The starting design was a 112-residue nanobody modelled against a bifunctional 4-hydroxy-2-oxoglutarate aldolase/2-dehydro-3-deoxy-phosphogluconate aldolase from a Chloroflexota bacterium. Every structure and binding outcome described here was computed rather than measured.

Target: MTEEIAAERLVAIVRTRDPELAVPLAEAIVNGGISSIEVALTTPKALETIAELVSRFAHRVLVGAGTVRNASDAGSAIAAGARFLVSPDFDESVLDSARSAQIPYVPGALTPSEVGRILAAGIVLIKIFPAVRLGPGYLHDLLGPFPQLRPIPTGGIDFLNAADFLKAGAVALGVGSALTNGTGRSGLAGVTARTKRLKRLLAKVDGR

Starting nanobody, numbered sequentially: EVQLVESGGGLVQAGGSLRLSCVASGITVERSTLAWYRQPPGNERDWVATIKGPYIAYADSVKGRFTVSRDNAKNTLYLQMNSLEPEDTATYYCWDLDTDIWGQGTLVTVSS

The predicted pose of the binder on its target:
Amino acid sequence: MTEEIAAERLVAIVRTRDPELAVPLAEAIVNGGISSIEVALTTPKALETIAELVSRFAHRVLVGAGTVRNASDAGSAIAAGARFLVSPDFDESVLDSARSAQIPYVPGALTPSEVGRILAAGIVLIKIFPAVRLGPGYLHDLLGPFPQLRPIPTGGIDFLNAADFLKAGAVALGVGSALTNGTGRSGLAGVTARTKRLKRLLAKVDGR
Amino acid sequence: EVQLVESGGGLVQAGGSLRLSCVASGITVERSTLAWYRQPPGNERDWVATIKGPYIAYADSVKGRFTVSRDNAKNTLYLQMNSLEPEDTATYYCWDLDTDIWGQGTLVTVSS
Repeated sequence: MTEEIAAERLVAIVRTRDPELAVPLAEAIVNGGISSIEVALTTPKALETIAELVSRFAHRVLVGAGTVRNASDAGSAIAAGARFLVSPDFDESVLDSARSAQIPYVPGALTPSEVGRILAAGIVLIKIFPAVRLGPGYLHDLLGPFPQLRPIPTGGIDFLNAADFLKAGAVALGVGSALTNGTGRSGLAGVTARTKRLKRLLAKVDGR
Repeated sequence: EVQLVESGGGLVQAGGSLRLSCVASGITVERSTLAWYRQPPGNERDWVATIKGPYIAYADSVKGRFTVSRDNAKNTLYLQMNSLEPEDTATYYCWDLDTDIWGQGTLVTVSS
């Protein structure tokens, strides 16, 4: 599953305050060509959203949980059918839960000490969050002392900076608000269109 | 071949209880991710509960009233439904996430 996350090059993050939008937003993103979806547990009815997406898409879409910060969150997300767990930080009880359930854990870090601690735990696929605050040059510099790091920059990734983060060494990008922000039910076609646009942008980076 | 067979549905008065069973073959309930879903008349299928190893999660609408359990020796998943409300009226389905196999469903009708 960690290979599938990296191969997708995109993990779309669904976070909304409207409990009725989470599934429609995820469907719009899938229709746009992204098949790795992280449902933020701060979303109302997040567990129901995960369970609905898993039953609706089965193995076509890799559905995970984000903002998994403790063992209780991890247990609930695993039970709802999450295939991977993502956090803004690193928590060993979440790691233990993910290993027991035999699913990937993608913890978050920003600093060399945090990255080093996570690498020492045997995890190389790491969310670098909030990535935009320090920029793609920072990401590139982290790879010097940590060549085994497989970073997923997250936080502020959009159409203007996505290519720069890939060129800096990102294996995948975590993208949320650039796809979904400000969208109500009438704007779901726009989410699909923005998703397609982002996919085309990233294809040009690989081909160029 | 994976098969899931639900039973135990029926008519019950509001406030009553029922226990649903899902007998599995072709998989082991101990090692499977199994779920209960329900489809109210004229509506889409809604998630009820899931069990994977020691992990159990419930939809908010049933939390505290419904309990998932399993009997590994009988290879059977259970849903104990207490304090039933008319809104719980639905066809209840057992689902195996790993194989994407559904049971045939069992109807639960809660009358006021």

The nanobody lay across a mostly helical patch. Its framework residues Tyr37, Trp47 and Trp102 covered the target's Leu47, Glu48, Ala51, Ser55 and Ala80, and its Glu44 formed a salt bridge with target Arg56. CDR2 sat around target Ala79, with binder Lys52 hydrogen bonding to the backbone of target Ala101, while CDR3 reached target Val54, Ser55, Ala58 and His59. This design was the first baseline, the running best on which each round was built and against which it was compared.

Round 1 changed Tyr55 to His in CDR2, and the predicted effect on binding was negative. Tyrosine had rested on the target's Gly75, Ile78 and Ala79, whereas the variant had no reliable pose. A smaller, more polar ring probably suited this nonpolar patch less well.

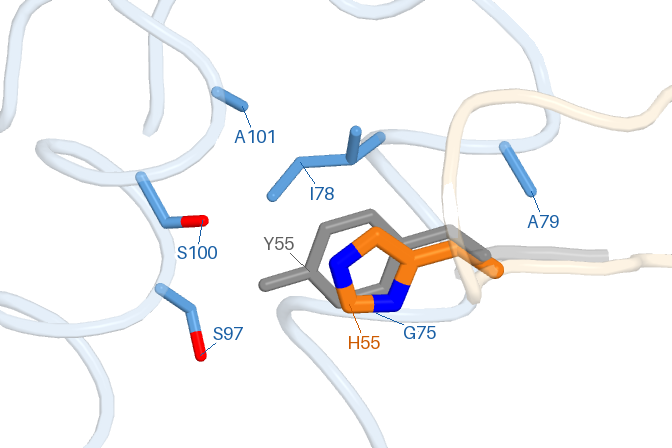
Tyr55 to His near target Gly75, Ile78 and Ala79, with the old side chain gray, the new one orange and target residues blue. Each close-up shows one of several predicted models, with close polar atoms joined by dashes; the description keeps to bonds found in a majority of the models.

Round 2 combined Ile56 to Thr in CDR2 with Asp98 to Tyr in CDR3, which appeared to impair predicted binding severely. Ile56 had only grazed target Ala79, and Asp98 had made a backbone hydrogen bond to target His59. The variant could not be placed with confidence, and this round could not apportion the blame.

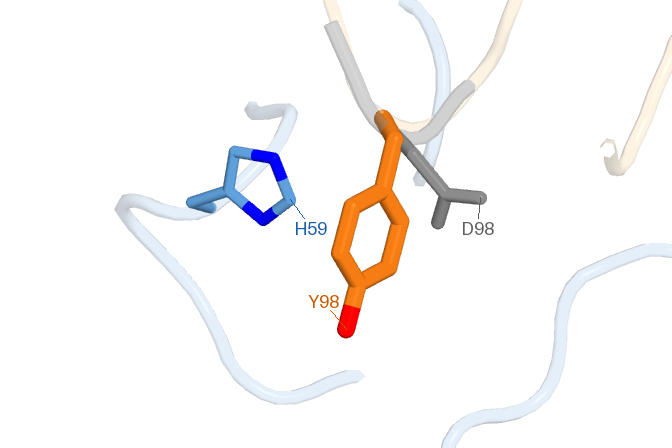
Asp98 to Tyr beside target His59.

In round 3, swapping Trp95 to His in CDR3 left a weaker predicted binder. Tryptophan had packed against target Val54 and Ser55, but histidine kept no lasting contact, perhaps because its ring was too small to span the gap.

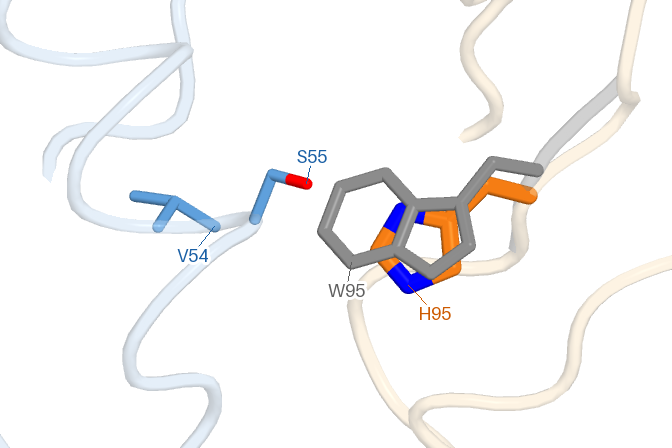
Trp95 to His beside target Val54 and Ser55.

Round 4 changed Val29 to Ile in CDR1, and the predicted effect was neutral. Neither residue touched the target consistently, so the extra carbon presumably had nothing to act on. The baseline was retained.

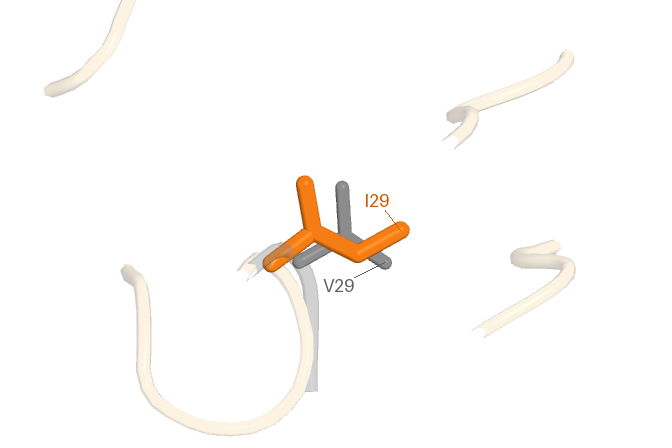
Val29 to Ile, with no target residue close enough to draw.

Round 5 paired Thr50 to Asn in CDR2 with Asp98 to Phe, which appeared to impair modelled binding. Thr50 had nestled against target Ala79 and hydrogen bonded to its backbone, while Asp98 had held target His59. With no dependable pose for the variant, neither substitution could be singled out.

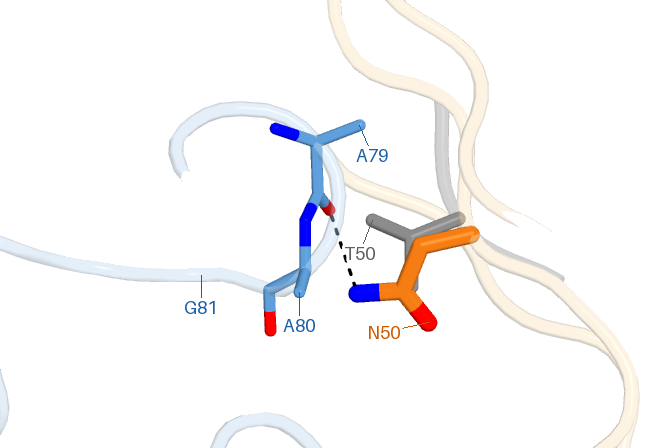
Thr50 to Asn near target Ala79, Ala80 and Gly81.

In round 6, swapping Asp98 to Leu on its own left a much weaker predicted binder. No convincing pose remained. The original bond to target His59 was a backbone one, so the contacts did not explain why the side chain mattered so much.

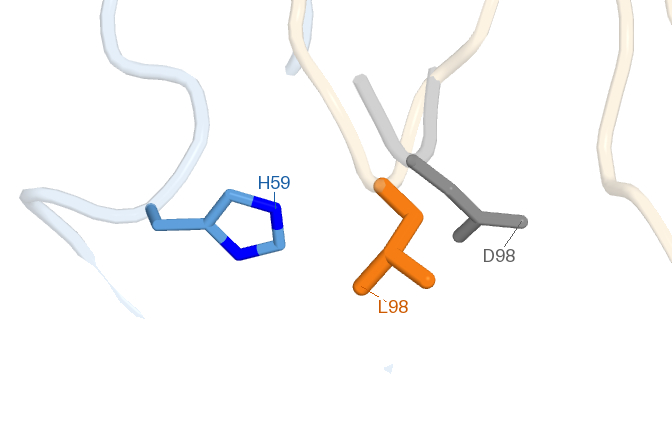
Asp98 to Leu beside target His59.

Round 7 made Asp98 to Phe alone, and the predicted effect was strongly negative. The pose that had brought this residue to target His59 again became uncertain. Every bulky, uncharged replacement had fared poorly, suggesting that aspartate's small size or charge helped shape the CDR3 loop.

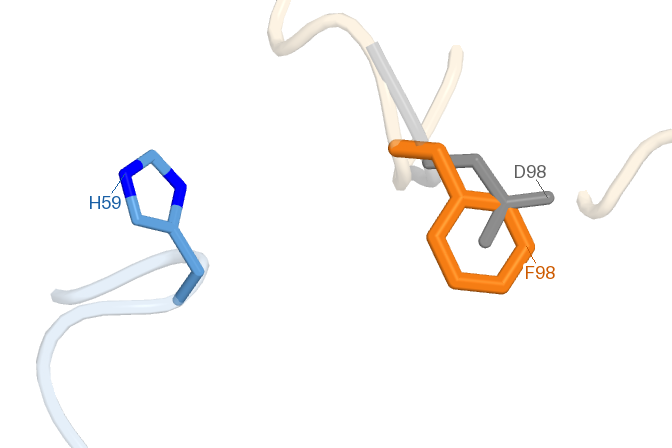
Asp98 to Phe beside target His59.

Round 8 changed Leu97 to Tyr in CDR3, which appeared to impair predicted binding. Tyrosine kept leucine's contact with target Val54, added packing and a hydrogen bond with target Arg83, and made a backbone hydrogen bond to target His59. Elsewhere, binder Lys52 lost its bond to target Ala101. The larger ring may have shifted the nanobody at a cost that outweighed the local gains.

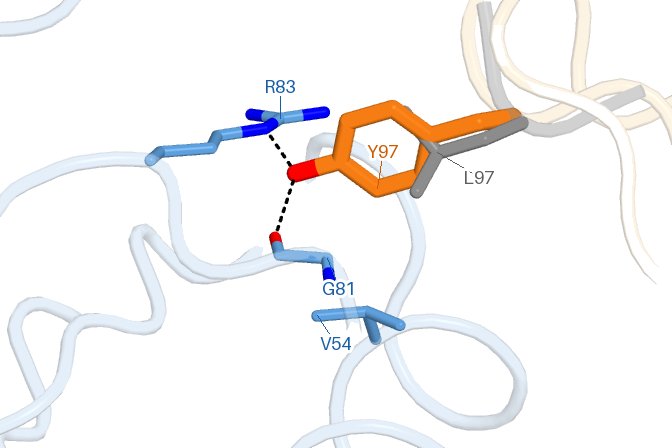
Leu97 to Tyr near target Val54, Gly81 and Arg83.

In round 9, swapping Ala57 to Val in CDR2 and Asp100 to Glu in CDR3 left a weaker predicted binder. The original residues had packed against target Ala79 and Ala58, respectively, and the variant had no trustworthy pose. Both substitutions added bulk, so either could have crowded the interface.

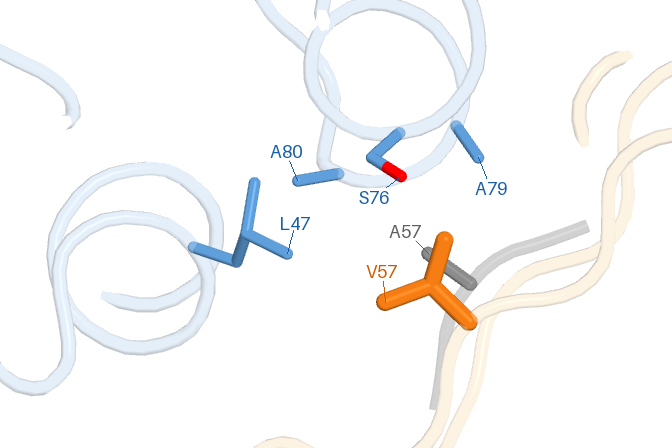
Ala57 to Val near target Leu47, Ser76, Ala79 and Ala80.

Round 10 changed Tyr55 to Phe, and the predicted effect was positive. Phenylalanine kept the contacts with target Gly75, Ile78 and Ala79 and also reached target Ser97 and Ser100. Losing the hydroxyl probably let the ring settle more closely, consistent with the more polar histidine faring poorly. This became the baseline.

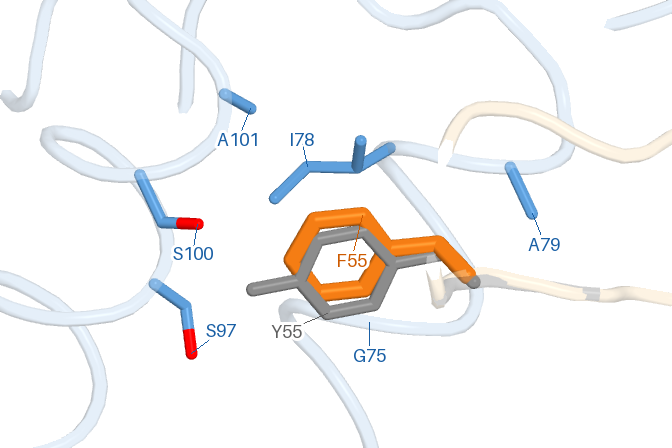
Tyr55 to Phe among target Gly75, Ile78, Ala79, Ser97 and Ser100.

Round 11 changed Leu97 to Gly, which appeared to impair modelled binding. The contact with target Val54 vanished with the side chain, although binder Tyr37 gained packing on target Ala51. Taken with the tyrosine result, this suggested that a medium-sized hydrophobic residue fitted best.

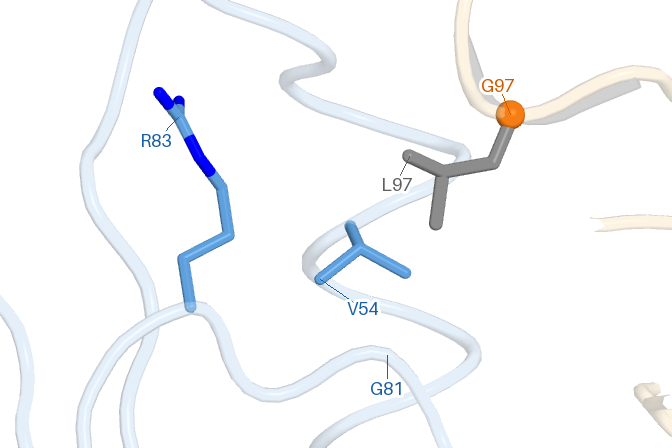
Leu97 to Gly near target Val54, Gly81 and Arg83.

In round 12, swapping Thr50 to Ile left a far weaker predicted binder. Threonine had sat against target Ala79 in this baseline, while the variant found no reliable placement. Isoleucine was probably too large and nonpolar for a spot so near the target's backbone.

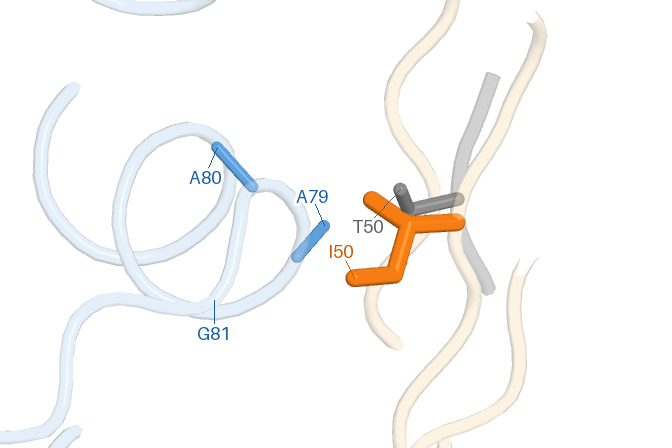
Thr50 to Ile near target Ala79, Ala80 and Gly81.

Round 13 combined Ala59 to Pro in CDR2 with Trp95 to Tyr, and the predicted effect was positive. Proline packed on target Glu48 as alanine had, and tyrosine kept target Ser55 but gave up Val54. The contacts did not account for the gain. Proline may have stiffened the chain, but neither substitution was tested alone, and both entered the baseline.

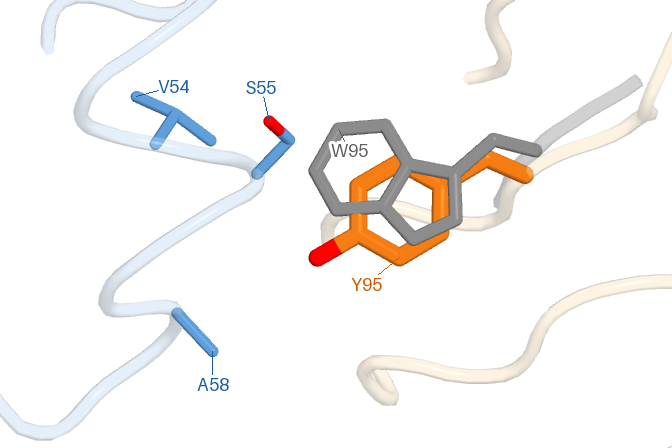
Trp95 to Tyr near target Val54, Ser55 and Ala58.

Round 14 changed Thr50 to Ser, which appeared to improve predicted binding greatly. Serine preserved the packing and the hydrogen bond to the backbone of target Ala79 that threonine made in this baseline. Around it, binder Lys52 gained contact with target Ile78, binder Ala57 moved from target Ala79 to Ser76, and binder Phe55 let go of target Ala79 and Ala101. Removing a methyl group while keeping the hydroxyl seemingly let CDR2 reseat itself. Ser50 was carried forward.

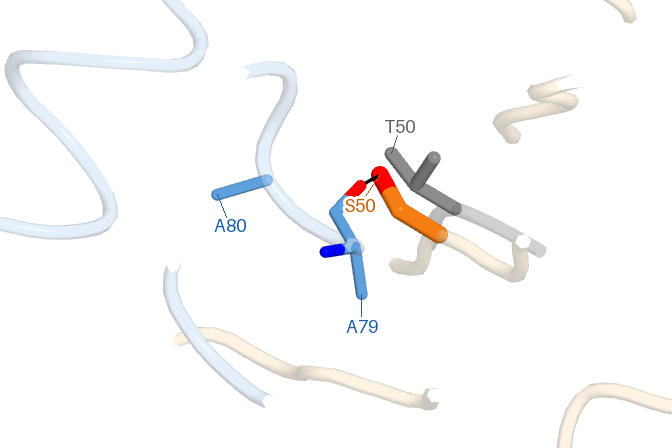
Thr50 to Ser beside target Ala79 and Ala80.

In round 15, swapping Ile56 to Thr left about an equally good predicted binder. Isoleucine had brushed target Ser76 and Ala79, and threonine brushed these and Gly75. Although the background differed, this pointed to Asp98 to Tyr as the likelier problem in round 2. The baseline kept Ile56.

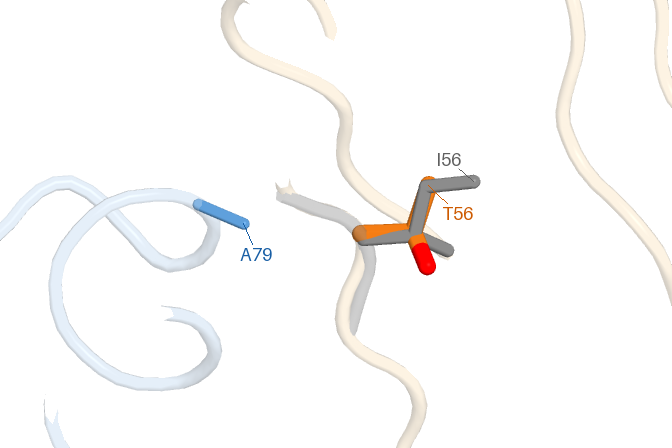
Ile56 to Thr near target Ala79.

Round 16 paired Ile56 to Leu with Pro59 to Gly, and the predicted effect was strongly negative. Leucine, like isoleucine, only skimmed the target. Glycine lost most of proline's contact with target Glu48, and binder Lys52 lost its bond to target Ala101. A more flexible chain at binder position 59 was a plausible cause, but it was not isolated.

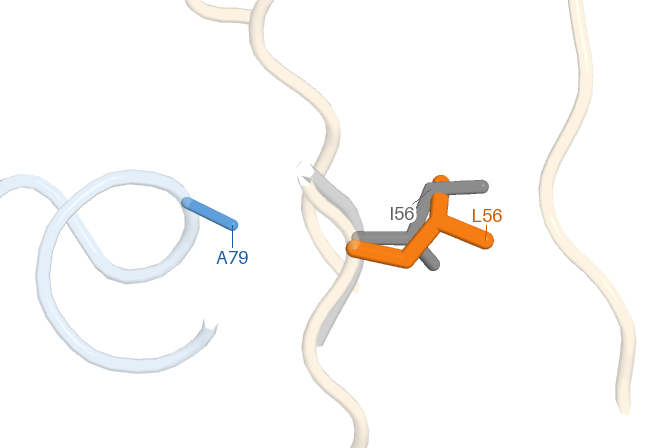
Ile56 to Leu near target Ala79.

Round 17 changed Ser50 to Tyr, which appeared to impair modelled binding severely. Serine had fitted against target Ala79 and bonded to its backbone, whereas the variant had no credible pose. As with isoleucine, the likely reason was lack of room.

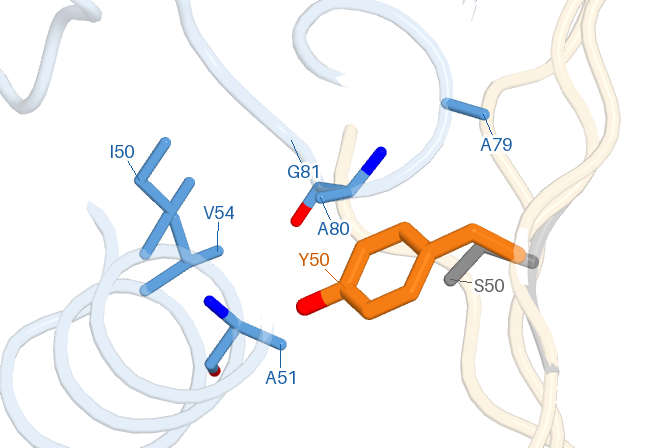
Ser50 to Tyr, laid onto the earlier design's pose near target Ile50, Ala51, Val54, Ala79, Ala80 and Gly81.

The best design overall came from round 14 and carried Thr50 to Ser, Tyr55 to Phe, Ala59 to Pro and Trp95 to Tyr. It had a confidently modelled interface and was predicted to bind far better than the start.

Final nanobody: EVQLVESGGGLVQAGGSLRLSCVASGITVERSTLAWYRQPPGNERDWVASIKGPFIAYPDSVKGRFTVSRDNAKNTLYLQMNSLEPEDTATYYCYDLDTDIWGQGTLVTVSS

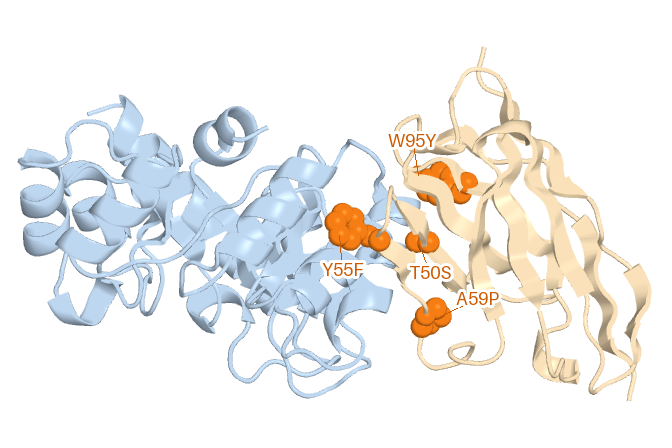
The final complex, with the target pale blue, the binder pale orange and side chains that differ from the start as orange spheres.

Against this target, the predictions favored a close fit in CDR2: a small hydroxyl side chain at binder position 50 for the backbone of target Ala79, and a nonpolar aromatic ring at binder position 55 for target Gly75, Ile78 and Ser97. They also favored binder Pro59 and Tyr95 as a pair, against target Glu48 and Ser55, with binder Leu97 on target Val54 and binder Asp98 beside target His59. The binder's Tyr37, Glu44, Trp47, Lys52 and Trp102 carried much of the remaining interface but were never varied. The loss of the Lys52 bond to target Ala101 twice accompanied weaker predicted binding.

On the binder, the predictions argued against anything larger than threonine at 50, histidine at 55 or 95, glycine or tyrosine at 97, and bulky uncharged residues at 98. Glycine at 59 and added bulk at 57 or 100 were suspect, though tested only in combination. Conservative single substitutions at 29 and 56 made little predicted difference.